# A nanobody against a ribosome-associated heat shock protein

A glutamate sits in a proline-rich loop of the target, a negative charge in a site built mostly from nonpolar residues. The target is a ribosome-associated heat shock protein from Synergistales, implicated in recycling of the 50S subunit, and the binder is a nanobody (VHH).

Target sequence: MRLDKYLKLSCLVKRRSVAAEMIDAGAVRLNGRPVKPASDVSDGDIVSVAFPFRLVEARVISSDERALRRGEPAAEIVAERRLDPEKNPWDDQAESLQGGHK

Starting nanobody: EVQLVESGGGLVKPGGSLRLSCAASGFTFSDYAMAWFRQAPGKEREFVSAIFRGGRTDYARSVKGRFTISRDNAKNSLYLQMNSLRAEDTAVYYCAAQRWRSDKFIRELVAYWGQGTLVTVSS

In silico complex, binder last:
Amino acid sequence: MRLDKYLKLSCLVKRRSVAAEMIDAGAVRLNGRPVKPASDVSDGDIVSVAFPFRLVEARVISSDERALRRGEPAAEIVAERRLDPEKNPWDDQAESLQGGHK
Amino acid sequence: EVQLVESGGGLVKPGGSLRLSCAASGFTFSDYAMAWFRQAPGKEREFVSAIFRGGRTDYARSVKGRFTISRDNAKNSLYLQMNSLRAEDTAVYYCAAQRWRSDKFIRELVAYWGQGTLVTVSS
Repeated sequence: MRLDKYLKLSCLVKRRSVAAEMIDAGAVRLNGRPVKPASDVSDGDIVSVAFPFRLVEARVISSDERALRRGEPAAEIVAERRLDPEKNPWDDQAESLQGGHK
Repeated sequence: EVQLVESGGGLVKPGGSLRLSCAASGFTFSDYAMAWFRQAPGKEREFVSAIFRGGRTDYARSVKGRFTISRDNAKNSLYLQMNSLRAEDTAVYYCAAQRWRSDKFIRELVAYWGQGTLVTVSS
């Protein structure tokens, strides 16, 4: 499945066109790597989405459109941490809130 | 503390002009793409215009040729010159700041919003 479509169907991003723009802006990584809107997503992949104040990391549960339309879960949130919009989200040394809190 | 403070809104007749200002503080203004959005009653907030770090500008089709965005990095200020105003331009106008580089201004990547200034275009 295309990454931009996956981000929309998983509800990580509201609109597919916005997902494509966020990917092009460098706000999304797949398995820690820079990506394109057409990049393929597979089950078990880690998708990281950097909003101005928040980084969300999700594991891909299902990348199958038929399964998602039947209501199967698309993603499992595995980390969420605060970001400083003045800093590069990918070079930030701050630990994940998942890893440093309860 | 980050602040974006809009000013210059008011009541104007159709065909008139207004100039909006946005004073920024608490962040490195020159590192941000800046934009104006607007929200009419009962409608979603919509993009009006953006100006990027290098000075490139972008406009919504409904305002292109009538509105001019500009910035003054020395004064930490963003401006919107609005000419040939129409009733459909009536809205609260918001200043927005985005750090991420893109060829488009992306609402989901806006770090800071102002509180808005009201523009009313009425006979």

Every structure and outcome here comes from prediction, and none has been measured. Residues are numbered sequentially along each chain, without an antibody numbering scheme.

The glutamate is target E86. In the starting model it forms hydrogen bonds with binder Y32 in CDR1 and with R99 and Y112 in CDR3. Binder A111 and Y112 lie against the neighbouring target P85, while binder W100 covers target G26, A27, A50 and P89. Binder K104, I106, E108 and L109 line a target helix carrying V18, E21 and M22.

Each variant is compared with the parent sequence, meaning the best design up to that point.

## The end of CDR3, near target P52 and P85

Binder V110→I leaves the modelled interaction about as strong as before. Valine only grazes target P52, and isoleucine does the same, so the extra carbon appears to find nothing useful. The starting design remains the parent sequence.

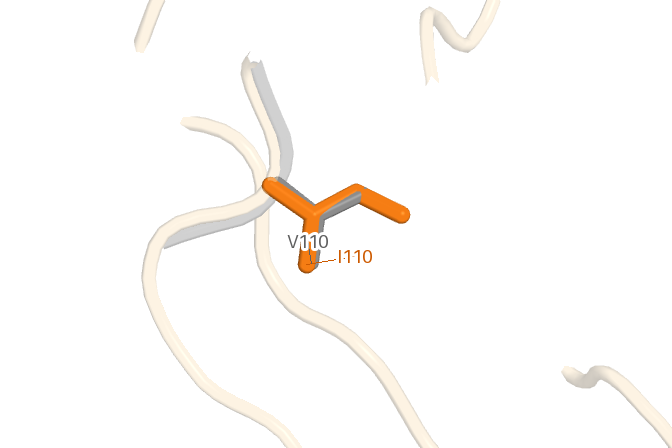
Binder V110→I, with the old side chain in gray and the new one in orange; target residues, blue in close-ups, are too distant to be drawn here. Dashes in these pictures mark polar contacts in a single prediction; the text goes by what most predictions agree on, which may be fewer bonds.

With A111→F, the nanobody is expected to be a weaker binder. Alanine rests on target P85, and phenylalanine reaches P52 as well. However, binder Y32 stops packing against target E86, and binder Y112 loses target F53. The ring seems to win its contact at its neighbours' expense.

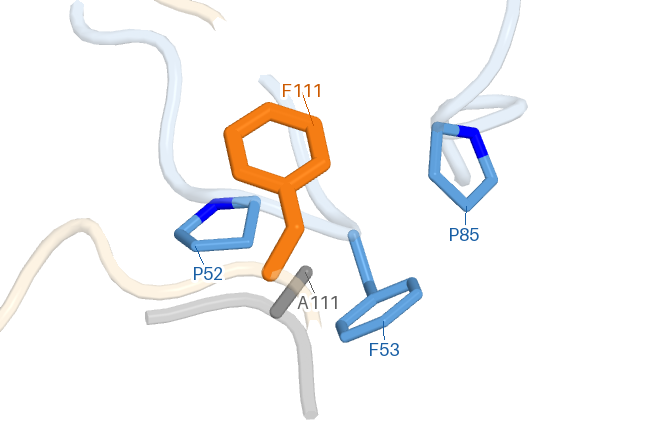
Binder A111→F beside target P52, F53 and P85.

The predicted effect of binder Y112→R is negative. Tyrosine lies against target F53 and P85 and hydrogen-bonds to E86. Arginine might seem a natural partner for that glutamate, but the model cannot place this variant reliably, so its contacts are unknown. Loss of the aromatic packing is a plausible cause.

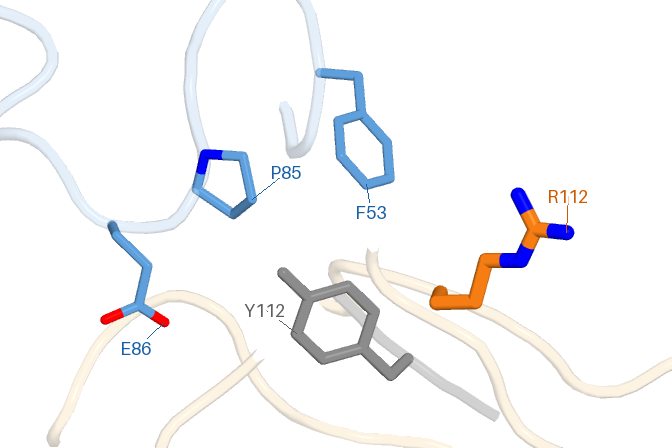
Binder Y112→R with target F53, P85 and E86.

## Binder L109 and V110, between target M22 and P52

The mutation L109→M makes no appreciable difference to predicted binding. Methionine sits against target M22 and A27 just as leucine does, which suggests that a flexible nonpolar chain of similar size can do the same job. The parent sequence keeps leucine.

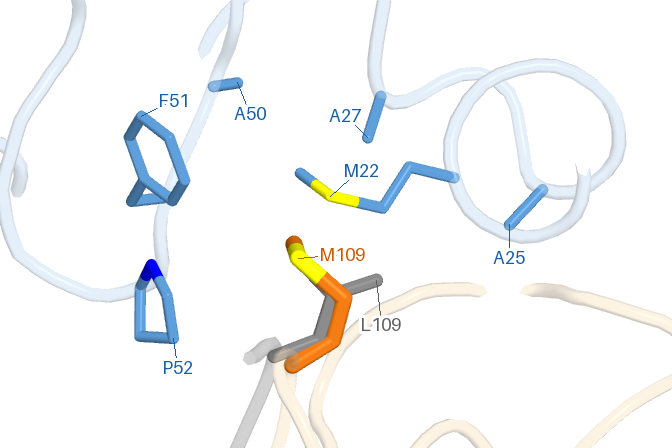
Binder L109→M among target M22, A25, A27, A50, F51 and P52.

A nanobody carrying V110→W is far less likely to bind, by the model. Valine makes only glancing contact with target P52, and the tryptophan variant yields no trustworthy bound arrangement. Since isoleucine is tolerated, the likely problem is the bulk of the indole, which may disturb the loop or its approach to the target.

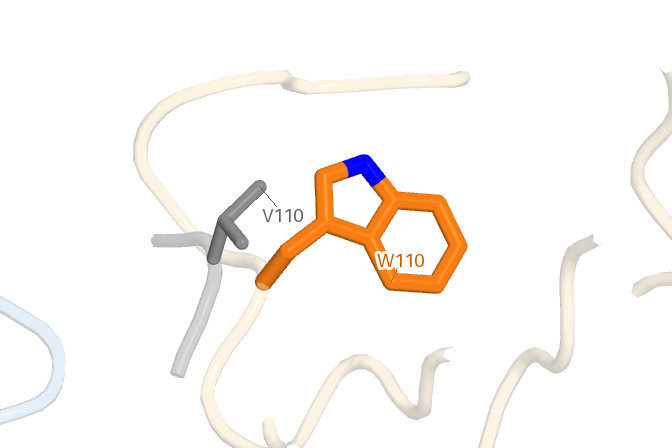
Binder V110→W, with no target residue near enough to draw.

For binder L109→W, the modelled interaction gets weaker. Leucine fits against target M22 and A27, whereas the placement of the tryptophan variant is too uncertain to read contacts from. A space that accepts leucine or methionine may be too tight for a rigid double ring.

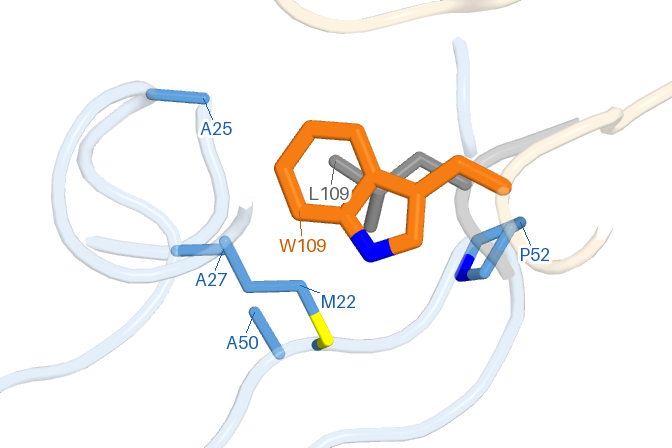
Binder L109→W with target M22, A25, A27, A50 and P52.

## CDR1 at target E86

Binder Y32→H has a positive predicted effect. Tyrosine both hydrogen-bonds to target E86 and packs against it. Histidine keeps only the hydrogen bond, while binder Y112 gains packing against E86. One reading is that the smaller ring supplies the polar contact and lets Y112 settle closer to the glutamate. H32 enters the parent sequence.

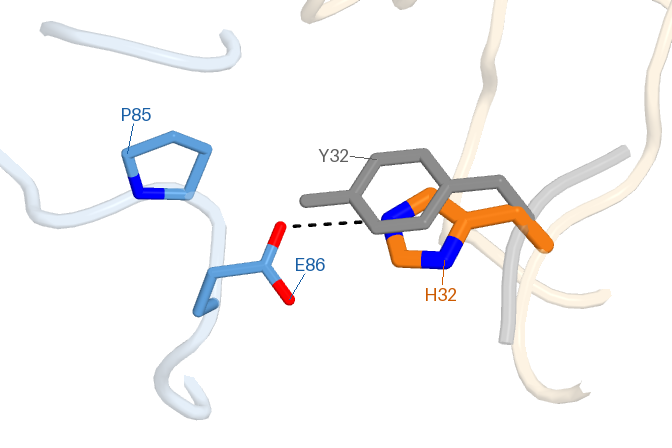
Binder Y32→H next to target P85 and E86.

## The end of the target helix, M22 to A27

The variant with L109→I is expected to be a much weaker binder. Leucine touches target M22 and A27, but isoleucine retains only M22, and binder W100 loses the contacts it has in the parent sequence with target A25 and G26. These side chains are isomers, so shape is the probable cause: isoleucine branches nearer the backbone and may shift the loop.

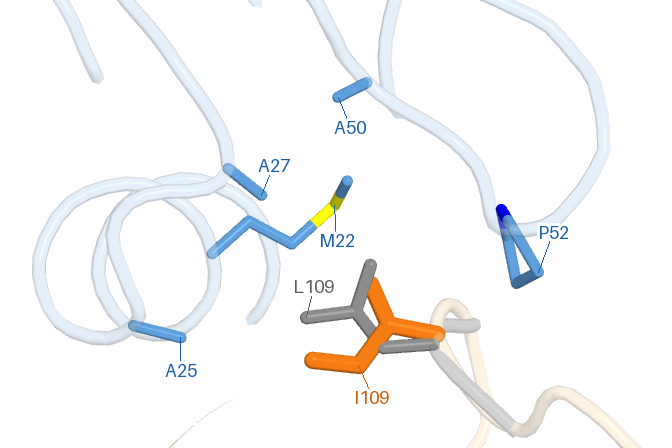
Binder L109→I among target M22, A25, A27, A50 and P52.

Binder S102→R weakens the modelled interaction. Serine hardly reaches target A25, and arginine packs against it. At the same time, binder W100 comes away from target A25, G26 and A27. The long side chain may compete with W100 for this patch, giving up more than it adds. S102 stays.

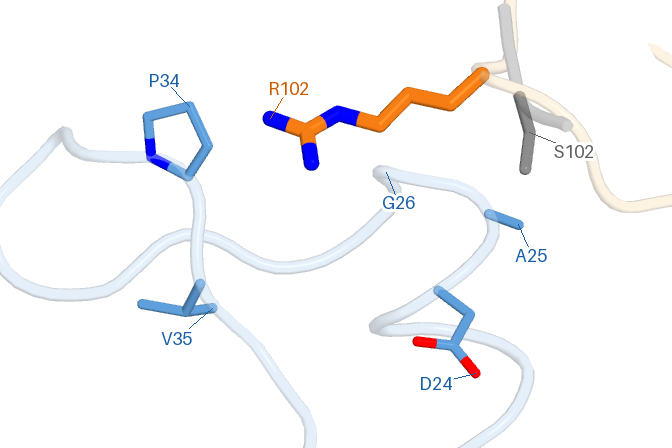
Binder S102→R near target D24, A25, G26, P34 and V35, with the old binder superimposed on the new pose.

## CDR3 across the target's E86 loop and helix

With R99→K, the nanobody is more likely to bind, by the model. Both arginine and lysine pack against target E86 and hydrogen-bond to its backbone, so the contacts do not explain the gain. Lysine carries the same charge on a smaller end group, which might be easier to accommodate. The parent sequence now contains H32 and K99.

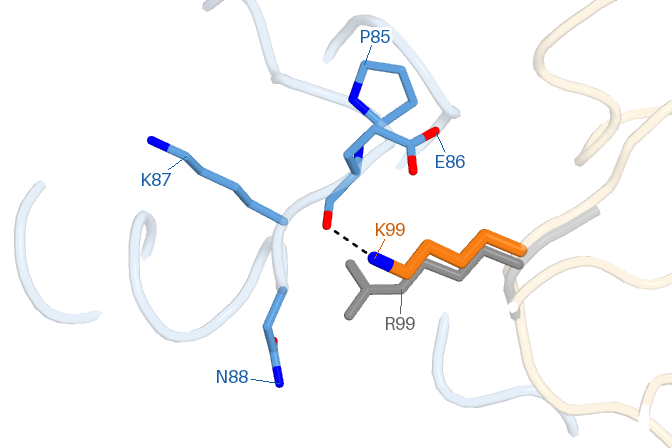
Binder R99→K alongside target P85, E86, K87 and N88.

For binder E108→A, the predicted effect is negative. Glutamate lies against target V18, whereas alanine contacts M22. Packing also disappears between binder K104 and target E21, and between binder Y112 and target E86. A charged side chain can offer useful nonpolar surface along its stem, and this one may help to position the rest of CDR3.

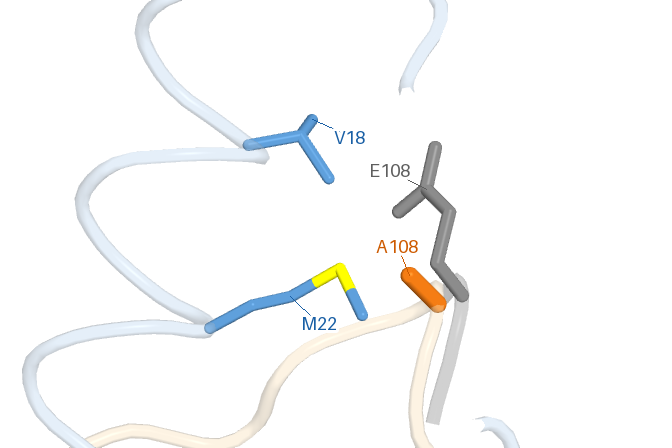
Binder E108→A facing target V18 and M22.

The modelled interaction gets much weaker with binder A111→W. Where alanine meets only target P85, tryptophan spreads over P52, F53, L83 and P85, and binder K99 gains a hydrogen bond to the P85 backbone. Yet binder H32 and Y112 both lose their hydrogen bonds to target E86, and binder W100 leaves target G26. As with phenylalanine, bulk here appears to dislodge more valuable interactions.

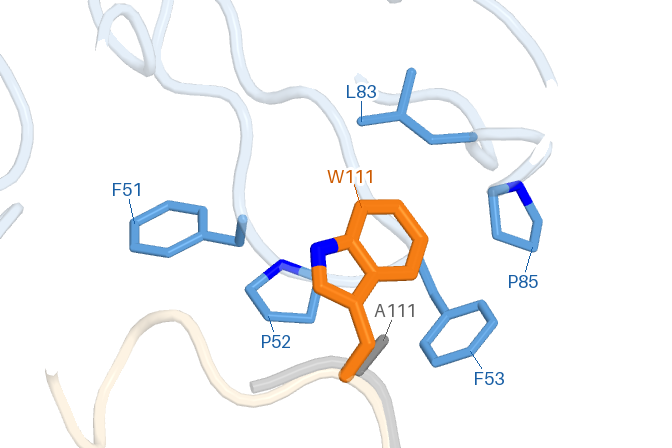
Binder A111→W with target F51, P52, F53, L83 and P85.

Binder L109→I, now made alongside H32 and K99, is less likely to bind than this parent sequence, by the model. Leucine's packing against target M22 and A27 gives way to faint contact with M22, A25, A27, A50 and P52, and binder K104 loses target E21. Binder R101 gains packing against target A25 and hydrogen bonds to the D24 and A25 backbone, apparently too little to compensate. Early branching again seems a poor fit, and L109 is retained.

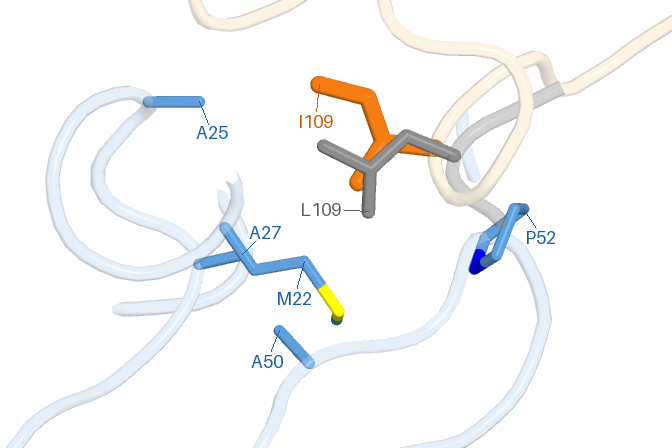
Binder L109→I shown with target M22, A25, A27, A50 and P52.

## Binder position 100 and the target backbone at A25 and G26

With W100→R, the nanobody is expected to be a much stronger binder. Tryptophan covers target A25, G26, A27, A50 and P89. Arginine keeps all of these except A50 and adds hydrogen bonds to the backbone of A25 and G26. The target helix ends here, and carbonyl oxygens at a helix's C-terminal end often lack partners within their own chain. A positively charged donor suits such a place, which probably accounts for the gain. R100 joins H32 and K99 in the parent sequence.

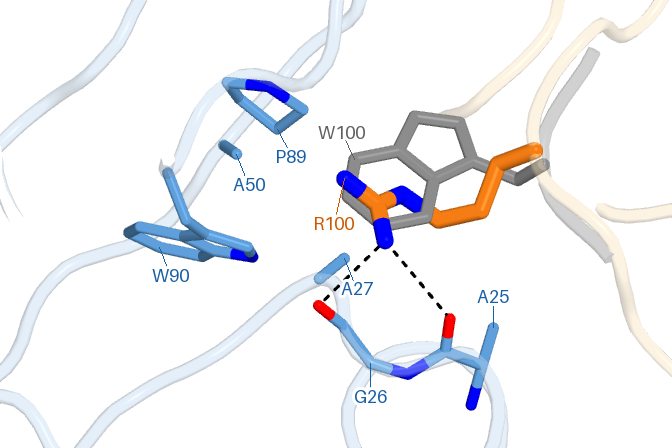
Binder W100→R among target A25, G26, A27, A50, P89 and W90.

Binder R100→V makes the modelled interaction weaker. Valine holds no lasting contact with the target, so arginine's backbone hydrogen bonds and its packing are both gone. Binder R101 picks up target P89, without restoring the rest. Valine has no side-chain donor and is presumably too short to span the gap.

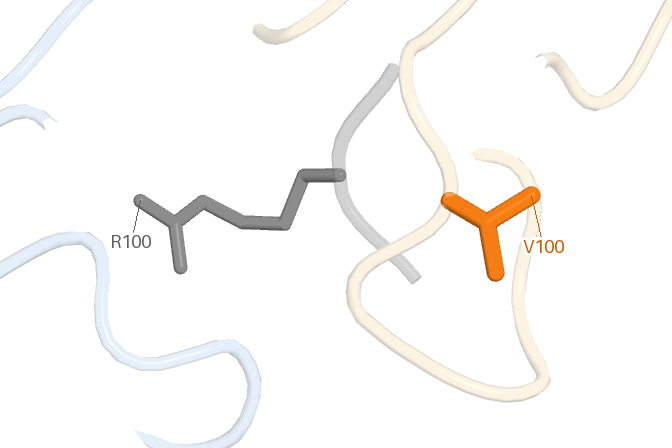
Binder R100→V, with the old binder superimposed on the new pose and no target residue close enough to show.

## Binder Y112 at target F53, P85 and E86

The predicted effect of binder Y112→D is strongly negative. In the parent sequence, tyrosine packs against target F53, P85 and E86 and hydrogen-bonds to E86. Aspartate merely brushes F53, which binder A111 now contacts. Its charge may also repel E86, but arginine fares poorly here too, so the missing tyrosine ring and hydroxyl are the likelier common cause.

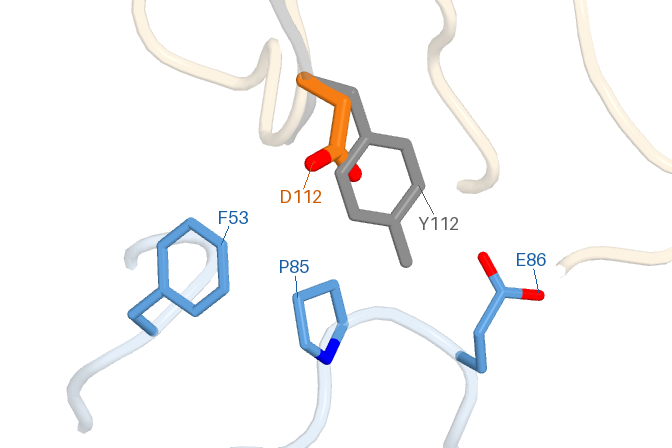
Binder Y112→D beside target F53, P85 and E86.

## Along the target helix, V18 to A25

By the model, I106→F leaves the nanobody far less likely to bind. Isoleucine sits against target E21 and M22 in this parent sequence, while phenylalanine contacts V18 and E21. Binder R100 trades its hydrogen bond to the target G26 backbone for one to the A50 backbone, binder E108 gains a salt bridge to target R15, and binder K104 loses target E21. The ring appears to push CDR3 into a less favorable arrangement, despite the new polar contacts.

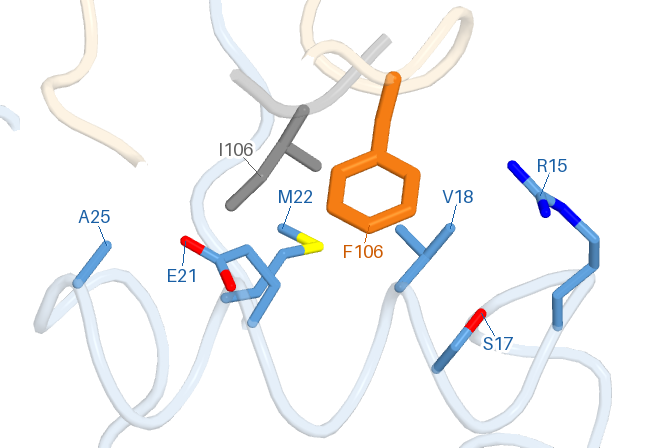
Binder I106→F with target R15, S17, V18, E21, M22 and A25.

With binder I106→V, the modelled interaction becomes much weaker. Valine keeps target E21 but no longer reaches M22, and a new salt bridge between binder K99 and target E86 does not make up the difference. The larger and the smaller replacement both lose M22, which suggests that this nonpolar contact is central to isoleucine's role.

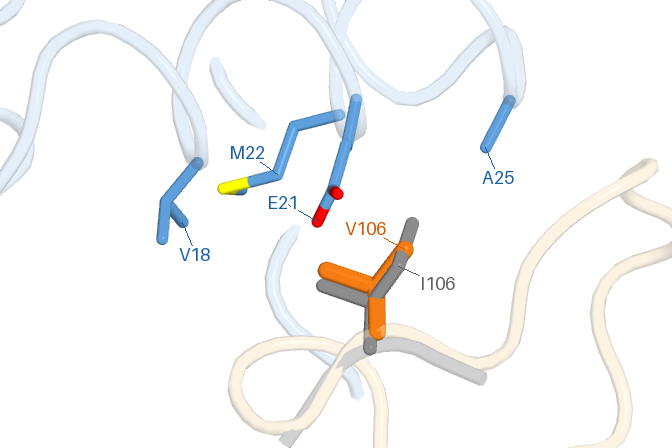
Binder I106→V facing target V18, E21, M22 and A25.

The predicted effect of binder R101→E is roughly neutral. Arginine and glutamate each only skim target A25. Indifference to a charge reversal suggests that this side chain contributes little to the interface in this parent sequence, which keeps R101.

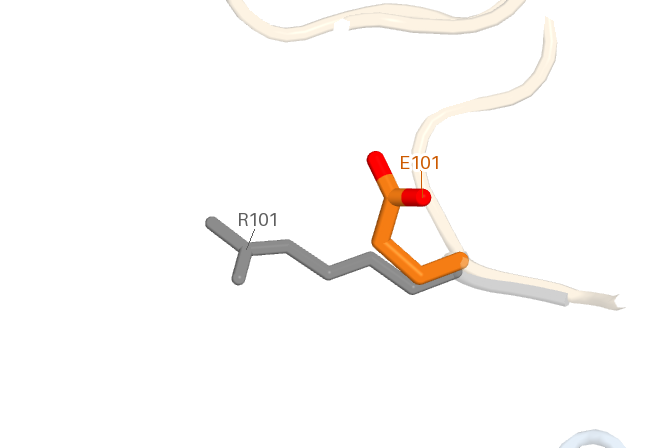
Binder R101→E, with no target residue within drawing distance.

## The whole interface

The best design carries Y32→H, R99→K and W100→R. It is expected to be a much stronger binder than the starting nanobody, and its interface is predicted with confidence.

Final nanobody: EVQLVESGGGLVKPGGSLRLSCAASGFTFSDHAMAWFRQAPGKEREFVSAIFRGGRTDYARSVKGRFTISRDNAKNSLYLQMNSLRAEDTAVYYCAAQKRRSDKFIRELVAYWGQGTLVTVSS

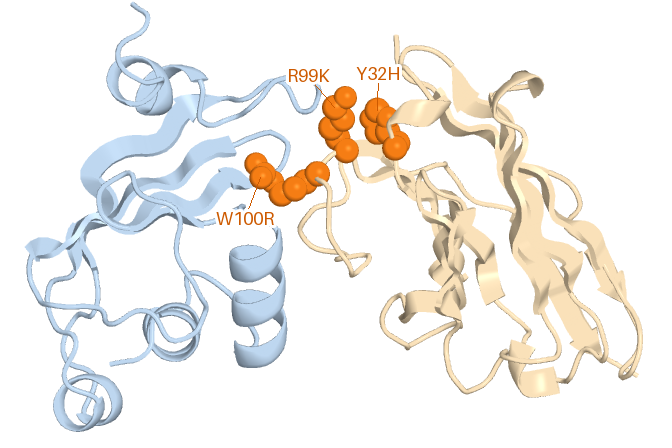
The final complex, with the target in pale blue, the binder in pale orange and the side chains introduced by Y32→H, R99→K and W100→R as orange spheres.

## What this target wants from a binder

At the end of the target helix, the predictions favor a long hydrogen-bond donor. Arginine at binder position 100 gives the largest predicted gain, bonding to the target backbone at A25 and G26 while still covering A27 and P89.

Around target E86, they favor histidine at binder position 32, lysine at 99 and tyrosine at 112. The tyrosine combines a hydrogen bond to E86 with ring packing against target F53 and P85, and neither charged replacement matches it.

Along the helix, the preference is for closely fitted nonpolar side chains against target M22: isoleucine at binder position 106, and leucine or methionine at 109. Binder E108 is favored over alanine beside target V18. Binder K104 rests against target E21, though no variant tests it directly.

The predictions argue against aromatic bulk at binder positions 106, 109, 110 and 111, and against valine at 100 or 106, isoleucine at 109 and arginine at 102. Isoleucine at 110 and glutamate at 101 are tolerated without benefit. Added contacts tend not to help when they displace existing ones, so the favored binder holds target M22, the A25–G26 backbone and E86 all at once.